Mutations at the binding interface of a minibinder against a DUF5961 family protein

The target is a DUF5961 family protein, and the sequence considered here may be only one domain of it. The binding site poses a mixed chemical problem. Its strands offer a small greasy patch, target Leu9 and Leu20 with Cys51 nearby, but arginines surround that patch: Arg16, Arg19 and Arg49. Target Glu35 adds a negative charge close to Arg19, while Ala17, Gly18 and Gly53 have little side chain to hold on to. A binder has to cover the greasy patch, satisfy the arginines and lie close to the flat, small residues. All structures and binding effects described here are inferred by computation; none has been observed in an experiment.

Target sequence: MSNQEQTYLVRRSGERAGRLVQAQSIEEAAVAWLEVADAEDGELSVIVRPCDGHDEHCLVIDLGTGETRQC

The starting binder is a minibinder of 81 residues.

Starting binder sequence: SDYKYIYIIAEQDGENEAVEIEVPKEEYEKTKEIVNSILAKALEEGATIKYDEEKDQVRIEVDGKTYILTYKDGSFSLEEQ

Predicted complex (target, then binder):
Amino acid sequence: MSNQEQTYLVRRSGERAGRLVQAQSIEEAAVAWLEVADAEDGELSVIVRPCDGHDEHCLVIDLGTGETRQC
Amino acid sequence: SDYKYIYIIAEQDGENEAVEIEVPKEEYEKTKEIVNSILAKALEEGATIKYDEEKDQVRIEVDGKTYILTYKDGSFSLEEQ
């Protein structure tokens, strides 16, 4: 077992369904969730939370670069 | 706090999504076993599990029939349409 990765729920802000992703951090989870088929440029706001926890983090992803920042 | 999440994997618009259900912490293990049993049986019978975002419903489709999986007041139920 590795404590380096855990499961995060990642969903677009305002949506009830999302995806479960394995990642080592909230930023990594947001980027791992990113699927480029939905947009060509711009920004997307997502909510990231450990699947077993209640600590939600809001991140904005730059769809062109994959860079993230807090909302 | 007093809740934990159960996740149901369901198809929406050609992608699998995780639909979360809040359940009381003290009922989590029992509730998780029940929903997993329902879904495992449905999948064994060739069901497709879908999420209807507009109605906020988990739908189980098998053999030309549609069932709505509902969680309410600590219980899961299936209702045929």
């Amino acid at each position: 077992m590795s404590n380096q990765e855990q499961t995060y729920l990642v969903r677009r802000s305002g949506e009830r369904a999302g995806r479960l992703v394995q990642a080592q951090s909230i930023e990594e989870a947001a980027v791992a969730w990113l699927e480029v088929a939905d947009a060509e440029d711009g920004e997307l706001s997502v909510i990231v939370r450990p699947c077993d926890g209640h600590d939600e983090h809001c991140l904005v992803i730059d769809l062109g670069t994959g860079e993230t920042r807090q909302c | 706090s007093d809740y934990k999440y159960i996740y149901i994997i369901a198809e929406q618009d050609g992608e699998n999504e995780a639909v979360e259900i809040e359940v009381p912490k003290e009922e989590y293990e029992k509730t998780k076993e029940i929903v997993n049993s329902i879904l495992a049986k449905a999948l064994e019978e060739g069901a497709t599990i879908k999420y209807d975002e507009e109605k906020d419903q988990v739908r189980i489709e098998v053999d030309g029939k549609t069932y709505i999986l509902t969680y309410k007041d600590g219980s899961f139920s299936l209702e045929e349409q």

In the modelled starting complex, binder strands 1 and 2 carry most of the interface. On strand 1, Tyr7 packs against target Leu9, Leu20 and Cys51 and hydrogen-bonds to Arg49 and to the backbone of Cys51. Tyr5 packs on Arg49, and the backbone of Tyr3 hydrogen-bonds to His54. On strand 2, Glu15 pairs with Arg19, Ala18 sits against Gly18 and Leu20, and Glu20 pairs with Arg49. Tyr51 on strand 3 covers Ala17, and Asp56 on strand 4 pairs with Arg16. This design is the first incumbent.

The first candidate carries Glu15Thr/Asp56Asn. In the incumbent, binder Glu15 forms a salt bridge with target Arg19 but also lies near the like charge of Glu35, and binder Asp56 packs on Arg16 and forms a salt bridge with it. The Glu15Thr/Asp56Asn variant is predicted to bind the target less tightly than the incumbent, which is retained. Thr15 has only slight contact with Arg19, and Asn56 still packs on Arg16 but without the ionic pairing. The likely reason is the loss of two negative charges facing arginines, though the pair does not show which loss matters more.

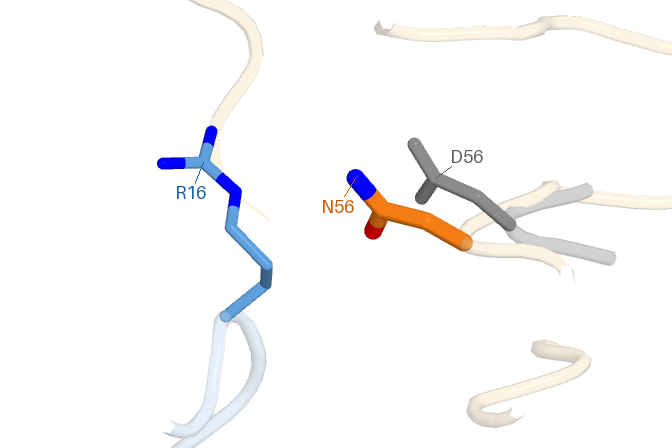
Close-up of Asp56Asn with target Arg16; the old side chain is gray, the new one orange and the target residue blue. Dashes in these pictures mark polar contacts in a single prediction; the description keeps to bonds found in a majority of the models.

The next candidate carries Tyr5Gly on binder strand 1. Tyr5 lays its aromatic ring against target Arg49. Once Tyr5Gly is made, the binder is expected to grip the target far more loosely than the incumbent does, and the incumbent stays. The model no longer settles on a trustworthy placement of the binder. Glycine has no side chain with which to cover Arg49, which probably accounts for much of the loss.

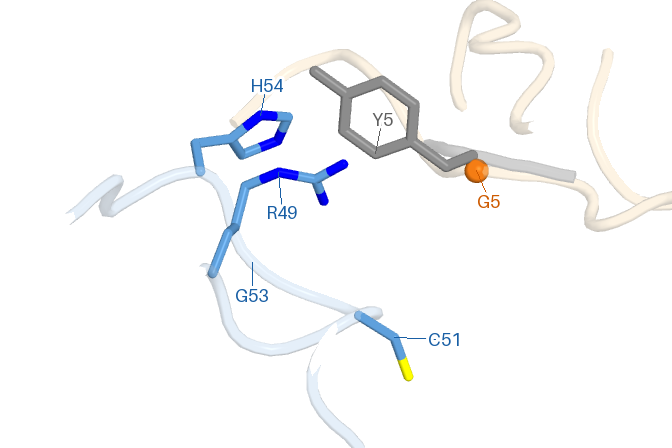
Close-up of Tyr5Gly, with the variant laid onto the earlier design's pose, near target Arg49, Cys51, Gly53 and His54.

The following candidate combines Glu17Val on strand 2 with Val35Ala on the first helix. Glu17 makes only marginal contact with target Ala17 and Gly18, and Val35 has no lasting contact with the target. Glu17Val/Val35Ala vs. the incumbent: predicted stronger. This candidate becomes the incumbent. Val17 now packs on target Ala17, while Ala35 remains out of contact. A greasy side chain plausibly suits the small, nonpolar Ala17 better than a charged one, but the two mutations are not separated, so a contribution from the helix cannot be excluded.

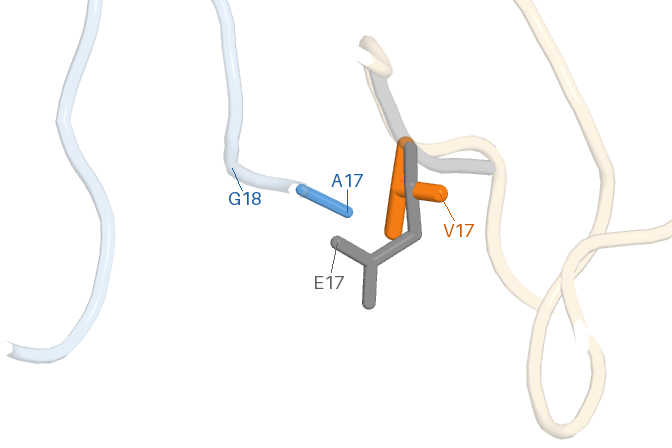
Close-up of Glu17Val with target Ala17 and Gly18.

Next comes Tyr5Val/Tyr51Ile, which replaces two aromatic residues with smaller aliphatic ones. Tyr5 packs on target Arg49, and Tyr51, on strand 3, packs on target Ala17. Given Tyr5Val/Tyr51Ile, the variant is expected to fall far short of the incumbent in binding the target, and the incumbent is kept. No reliable pose emerges. Valine and isoleucine are greasy but lack an aromatic ring, so grease alone may not replace what the tyrosines provide. The share of each position is unresolved, although Tyr5Gly already points to position 5 as sensitive.

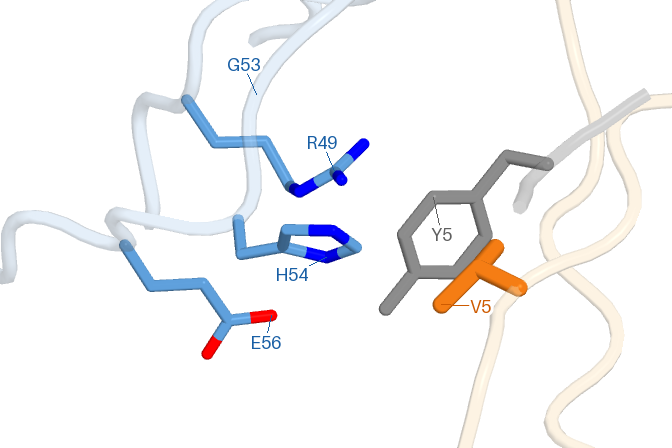
Close-up of Tyr5Val with target Arg49, Gly53, His54 and Glu56.

A candidate with Lys41Glu reverses a charge on the first helix of the binder. Lys41 has no lasting contact with the target. The interface after Lys41Glu is predicted to be about as stable as before, and the incumbent does not change. Glu41 makes no lasting contact either, so the reversed charge probably lies too far from the target to matter much.

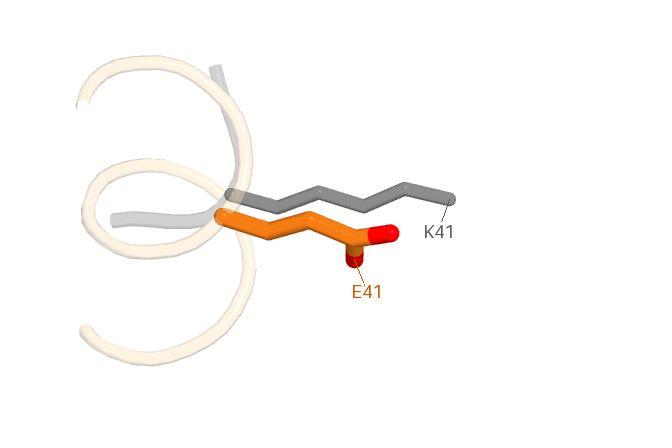
Close-up of Lys41Glu; no target residue is close enough to be drawn.

Another charge reversal, Glu54Lys, falls in a binder loop. Glu54 also lacks any lasting contact with the target. Assuming the binder acquires Glu54Lys, the complex is predicted to be about as stable as before, and the incumbent remains in place. Lys54 finds no partner on the target, which is consistent with a position outside the working interface.

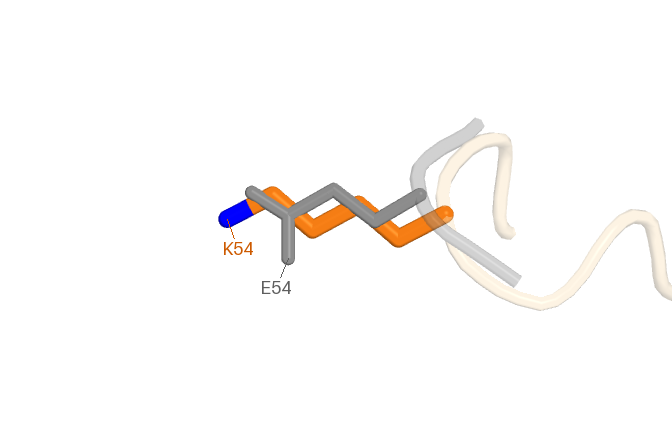
Close-up of Glu54Lys; no target residue is close enough to be drawn.

The next candidate carries Glu20Pro on strand 2. In the incumbent, the side chain of Glu20 forms salt bridges with target Arg11 and Arg49, and its backbone hydrogen-bonds to Arg16. The Glu20Pro variant should, by prediction, bind the target far more tightly than the incumbent, and it becomes the new incumbent. Both salt bridges disappear, but the backbone bond to Arg16 persists and Pro20 packs on that same arginine. Elsewhere, Tyr5 gains packing on target His54, and binder Glu53 packs on binder Glu15. These gains may help, but the contacts alone do not explain so large an improvement after two ionic pairs are lost.

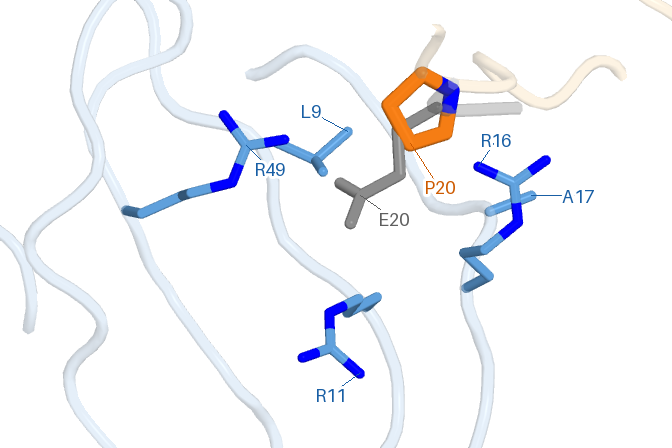
Close-up of Glu20Pro with target Leu9, Arg11, Arg16, Ala17 and Arg49.

Ala18Ile enlarges a small residue on strand 2. Binder Ala18 shares a backbone-to-backbone hydrogen bond with target Gly18 and packs on Leu20. Once Ala18Ile is made, the binder is predicted to grip the target far more loosely than the incumbent does, so the incumbent stands. The model gives no dependable placement for this variant. The extra bulk of isoleucine probably does not fit where the two strands run close together.

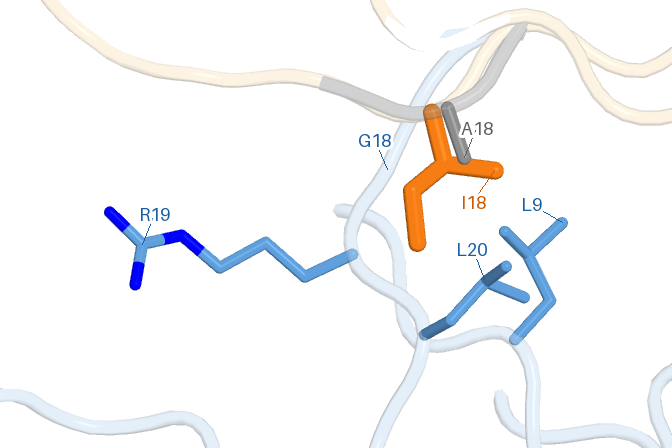
Close-up of Ala18Ile, with the variant laid onto the earlier design's pose, near target Leu9, Gly18, Arg19 and Leu20.

The same position receives a still larger side chain in Ala18Trp. The starting contacts are again the backbone pairing with target Gly18 and the packing on Leu20. Ala18Trp vs. the incumbent: predicted weaker, so the incumbent is unchanged. Trp18 keeps both contacts, but binder Tyr7 loses its packing on target Leu9. The large ring may disturb its surroundings even though its own contacts survive.

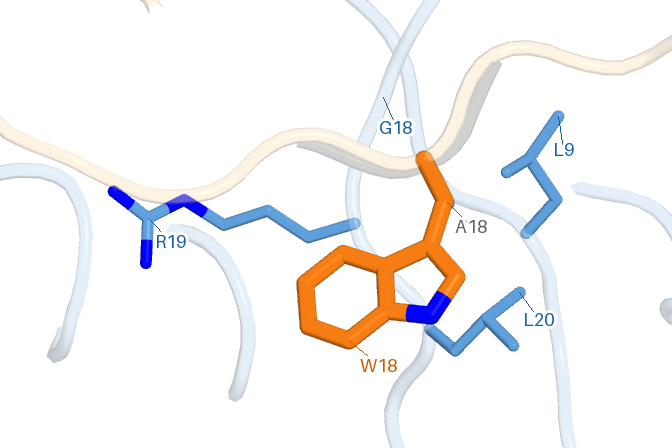
Close-up of Ala18Trp with target Leu9, Gly18, Arg19 and Leu20.

The next candidate carries Val17Leu/Val58Ile, two modest enlargements of greasy side chains. Val17 packs on target Ala17, and Val58, on strand 4, has no lasting contact with the target. Given Val17Leu/Val58Ile, the variant is expected to roughly equal the incumbent in binding the target, and the incumbent is not replaced. Leu17 still packs on Ala17, and Ile58 remains out of contact. Leucine and valine are both nonpolar, so the small target alanine probably accepts either.

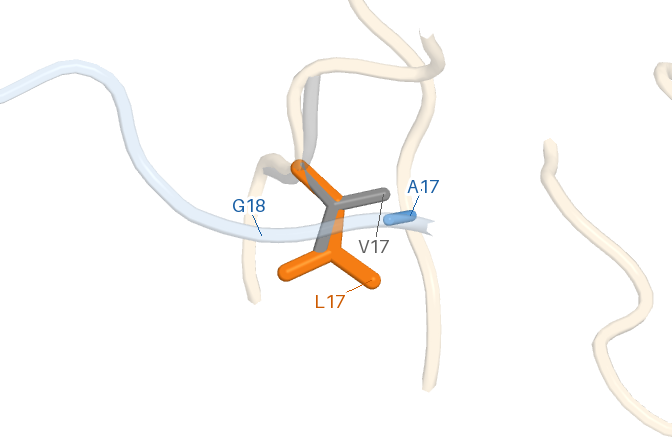
Close-up of Val17Leu with target Ala17 and Gly18.

Glu15Asp/Pro20Ala changes two positions on strand 2. Glu15 forms its salt bridge with target Arg19 near the like charge of Glu35, while Pro20 packs on Arg16 and hydrogen-bonds to it through its backbone. The interface after Glu15Asp/Pro20Ala is predicted to be far less stable, and the incumbent holds. The binder shifts on the target. Asp15 keeps the salt bridge, and Ala20 touches Arg11 and Arg16, but the contacts of binder Ser1 and Tyr3 with His54 are lost. Tyr5 and Tyr7 instead reach target Glu56. The lost contacts at His54 may contribute, but neither mutation can be blamed separately.

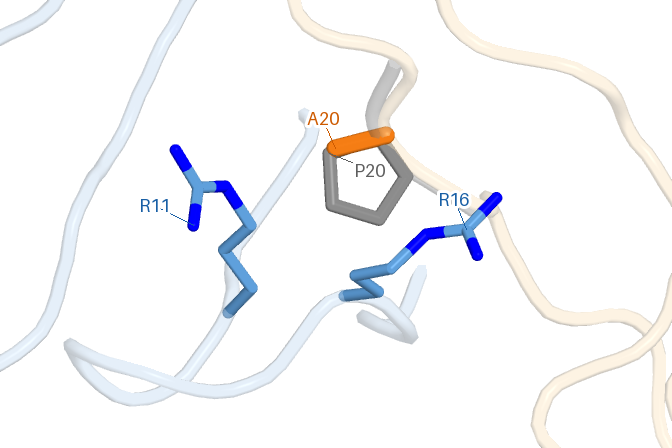
Close-up of Pro20Ala, with the old binder laid onto the new pose, near target Arg11 and Arg16.

Glu15Pro alters position 15 alone. The residue replaced is the one that pairs with target Arg19 while sitting near Glu35. Assuming the binder acquires Glu15Pro, the complex is predicted to be about as stable as before, and the incumbent continues. Pro15 makes only faint contact with Arg19. The lost attraction to Arg19 may be offset by relief from the repulsion of Glu35.

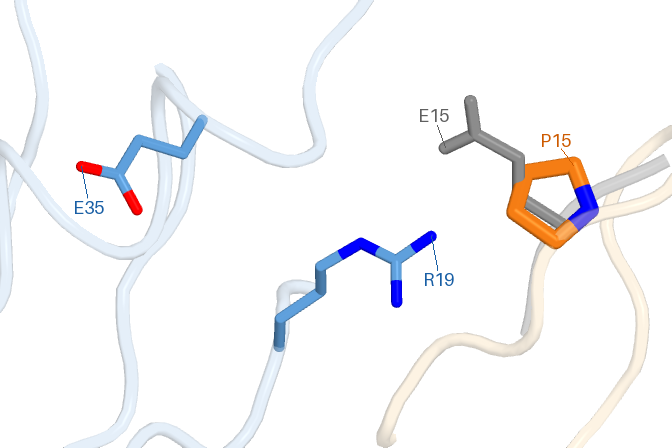
Close-up of Glu15Pro with target Arg19 and Glu35.

Ala18Pro/Glu53Trp joins a strand mutation to a loop mutation. Ala18 holds the backbone pairing with target Gly18 and packs on Leu20, whereas Glu53 packs on binder Glu15, a neighbor of like charge, and not on the target. The Ala18Pro/Glu53Trp variant should, by prediction, bind the target far less tightly than the incumbent, which is retained. No pose can be trusted. Proline lacks the backbone hydrogen that a backbone hydrogen bond may need, so position 18 is a plausible source of the loss, but Trp53 could also contribute.

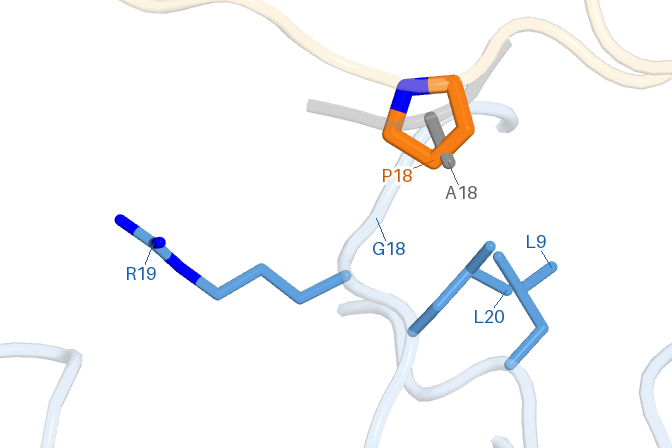
Close-up of Ala18Pro with target Leu9, Gly18, Arg19 and Leu20.

Glu15Lys reverses the charge at position 15, where glutamate pairs with target Arg19 and lies near Glu35. Once Glu15Lys is made, the binder is predicted to grip the target about as tightly as the incumbent does, and the incumbent stays. Lys15 has no lasting contact with the target. Here too, the lost salt bridge may be balanced by the removal of a like charge from beside Glu35.

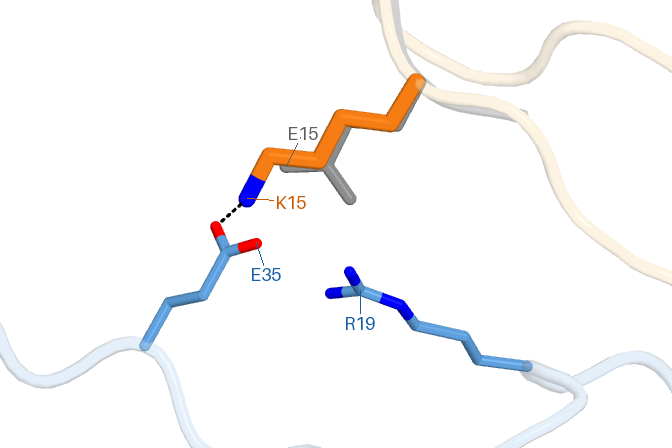
Close-up of Glu15Lys with target Arg19 and Glu35.

Tyr5Asn/Tyr7Glu replaces two neighboring aromatic residues on strand 1. Tyr5 packs on target Arg49 and His54. Tyr7 packs on Leu9, Leu20 and Cys51, and hydrogen-bonds to Arg49 and to the backbone of Cys51. Tyr5Asn/Tyr7Glu vs. the incumbent: predicted far weaker, with no change of incumbent. New polar contacts do form: Glu7 pairs with Arg49, Asn5 bonds to Asp52 and Gly53, and binder Lys4 pairs with Asp52. However, packing on Leu9 and Leu20 is gone, and a charged glutamate is a poor substitute for an aromatic ring over greasy residues. The two effects remain combined.

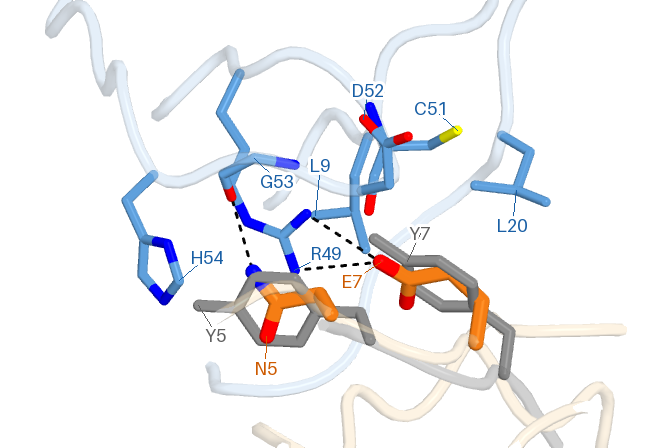
Close-up of Tyr5Asn/Tyr7Glu with target Leu9, Leu20, Arg49, Cys51, Asp52, Gly53 and His54.

Glu15Gln removes the charge at position 15 with little change in size. The glutamate pairs with target Arg19 beside Glu35. Given Glu15Gln, the variant is expected to perform about as well as the incumbent in binding the target, and the incumbent is kept. Gln15 has slight contact with Arg19 and Val36. The near-neutral result again fits a balance between attraction to Arg19 and repulsion from Glu35.

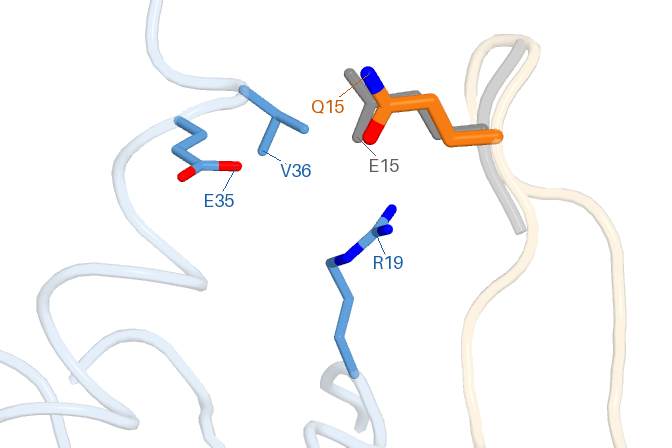
Close-up of Glu15Gln with target Arg19, Glu35 and Val36.

Tyr7Ala strips the aromatic side chain from the middle of strand 1. Tyr7 packs on target Leu9, Leu20 and Cys51, with hydrogen bonds to Arg49 and to the backbone of Cys51. The interface after Tyr7Ala is predicted to be far less stable than before, and the incumbent stands. Ala7 retains only packing on Leu20. Tyr5 turns to Leu9 and loses its packing on His54, and the backbone bond from Tyr3 to His54 also disappears. Alanine is probably too small to cover the greasy patch and has no polar group to replace the hydrogen bonds.

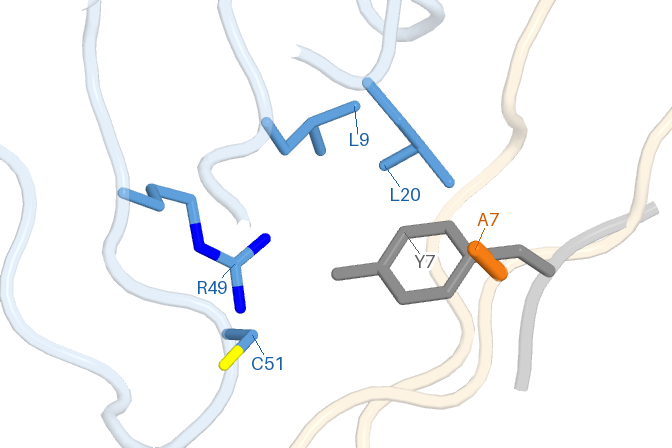
Close-up of Tyr7Ala with target Leu9, Leu20, Arg49 and Cys51.

The overall best design is therefore the incumbent that carries Glu17Val, Val35Ala and Glu20Pro. It is predicted to bind far better than the starting binder, and its modelled interface is confident.

Final binder sequence: SDYKYIYIIAEQDGENVAVPIEVPKEEYEKTKEIANSILAKALEEGATIKYDEEKDQVRIEVDGKTYILTYKDGSFSLEEQ

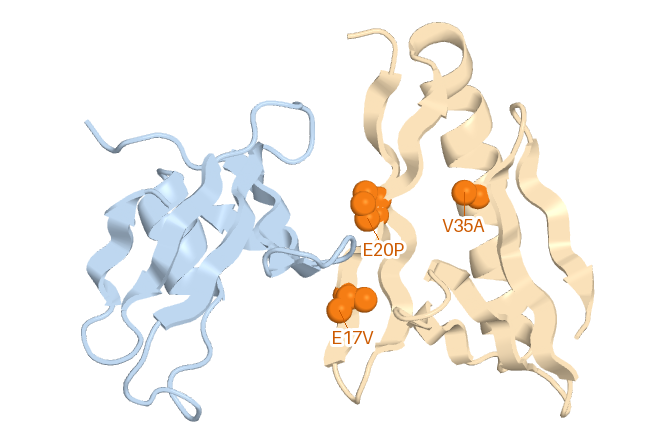
The whole final complex, with the target in pale blue, the binder in pale orange and the side chains that differ from the start as orange spheres.

Taken together, the predictions favor a binder that keeps an aromatic, hydrogen-bonding residue at position 7. Tyrosine there covers target Leu9, Leu20 and Cys51 while bonding to Arg49, and the loss with alanine alone is large. Position 5 also favors tyrosine, against Arg49 and His54: glycine alone fares far worse, and valine and asparagine fare no better in combinations. Position 18 should stay small. Isoleucine and tryptophan are both predicted to weaken binding, and proline does badly in a pair that leaves its own effect uncertain.

Position 17 appears to want a modest greasy side chain over target Ala17, with valine and leucine similar, although each arrives with a second mutation. At position 20, proline is strongly favored over glutamate, despite the salt bridges glutamate makes. Alanine there is part of a much weaker pair, so its own effect is unknown. Position 15 is permissive: proline, lysine and glutamine all roughly match glutamate, so a salt bridge to Arg19 beside Glu35 seems to add little. Asp56, facing Arg16, is best left acidic, but that advice rests on one paired mutation. Mutations far from the target, such as those at positions 41 and 54, offer little. Above all, the predictions caution against giving up aromatic cover for charge, or adding bulk where the strands meet.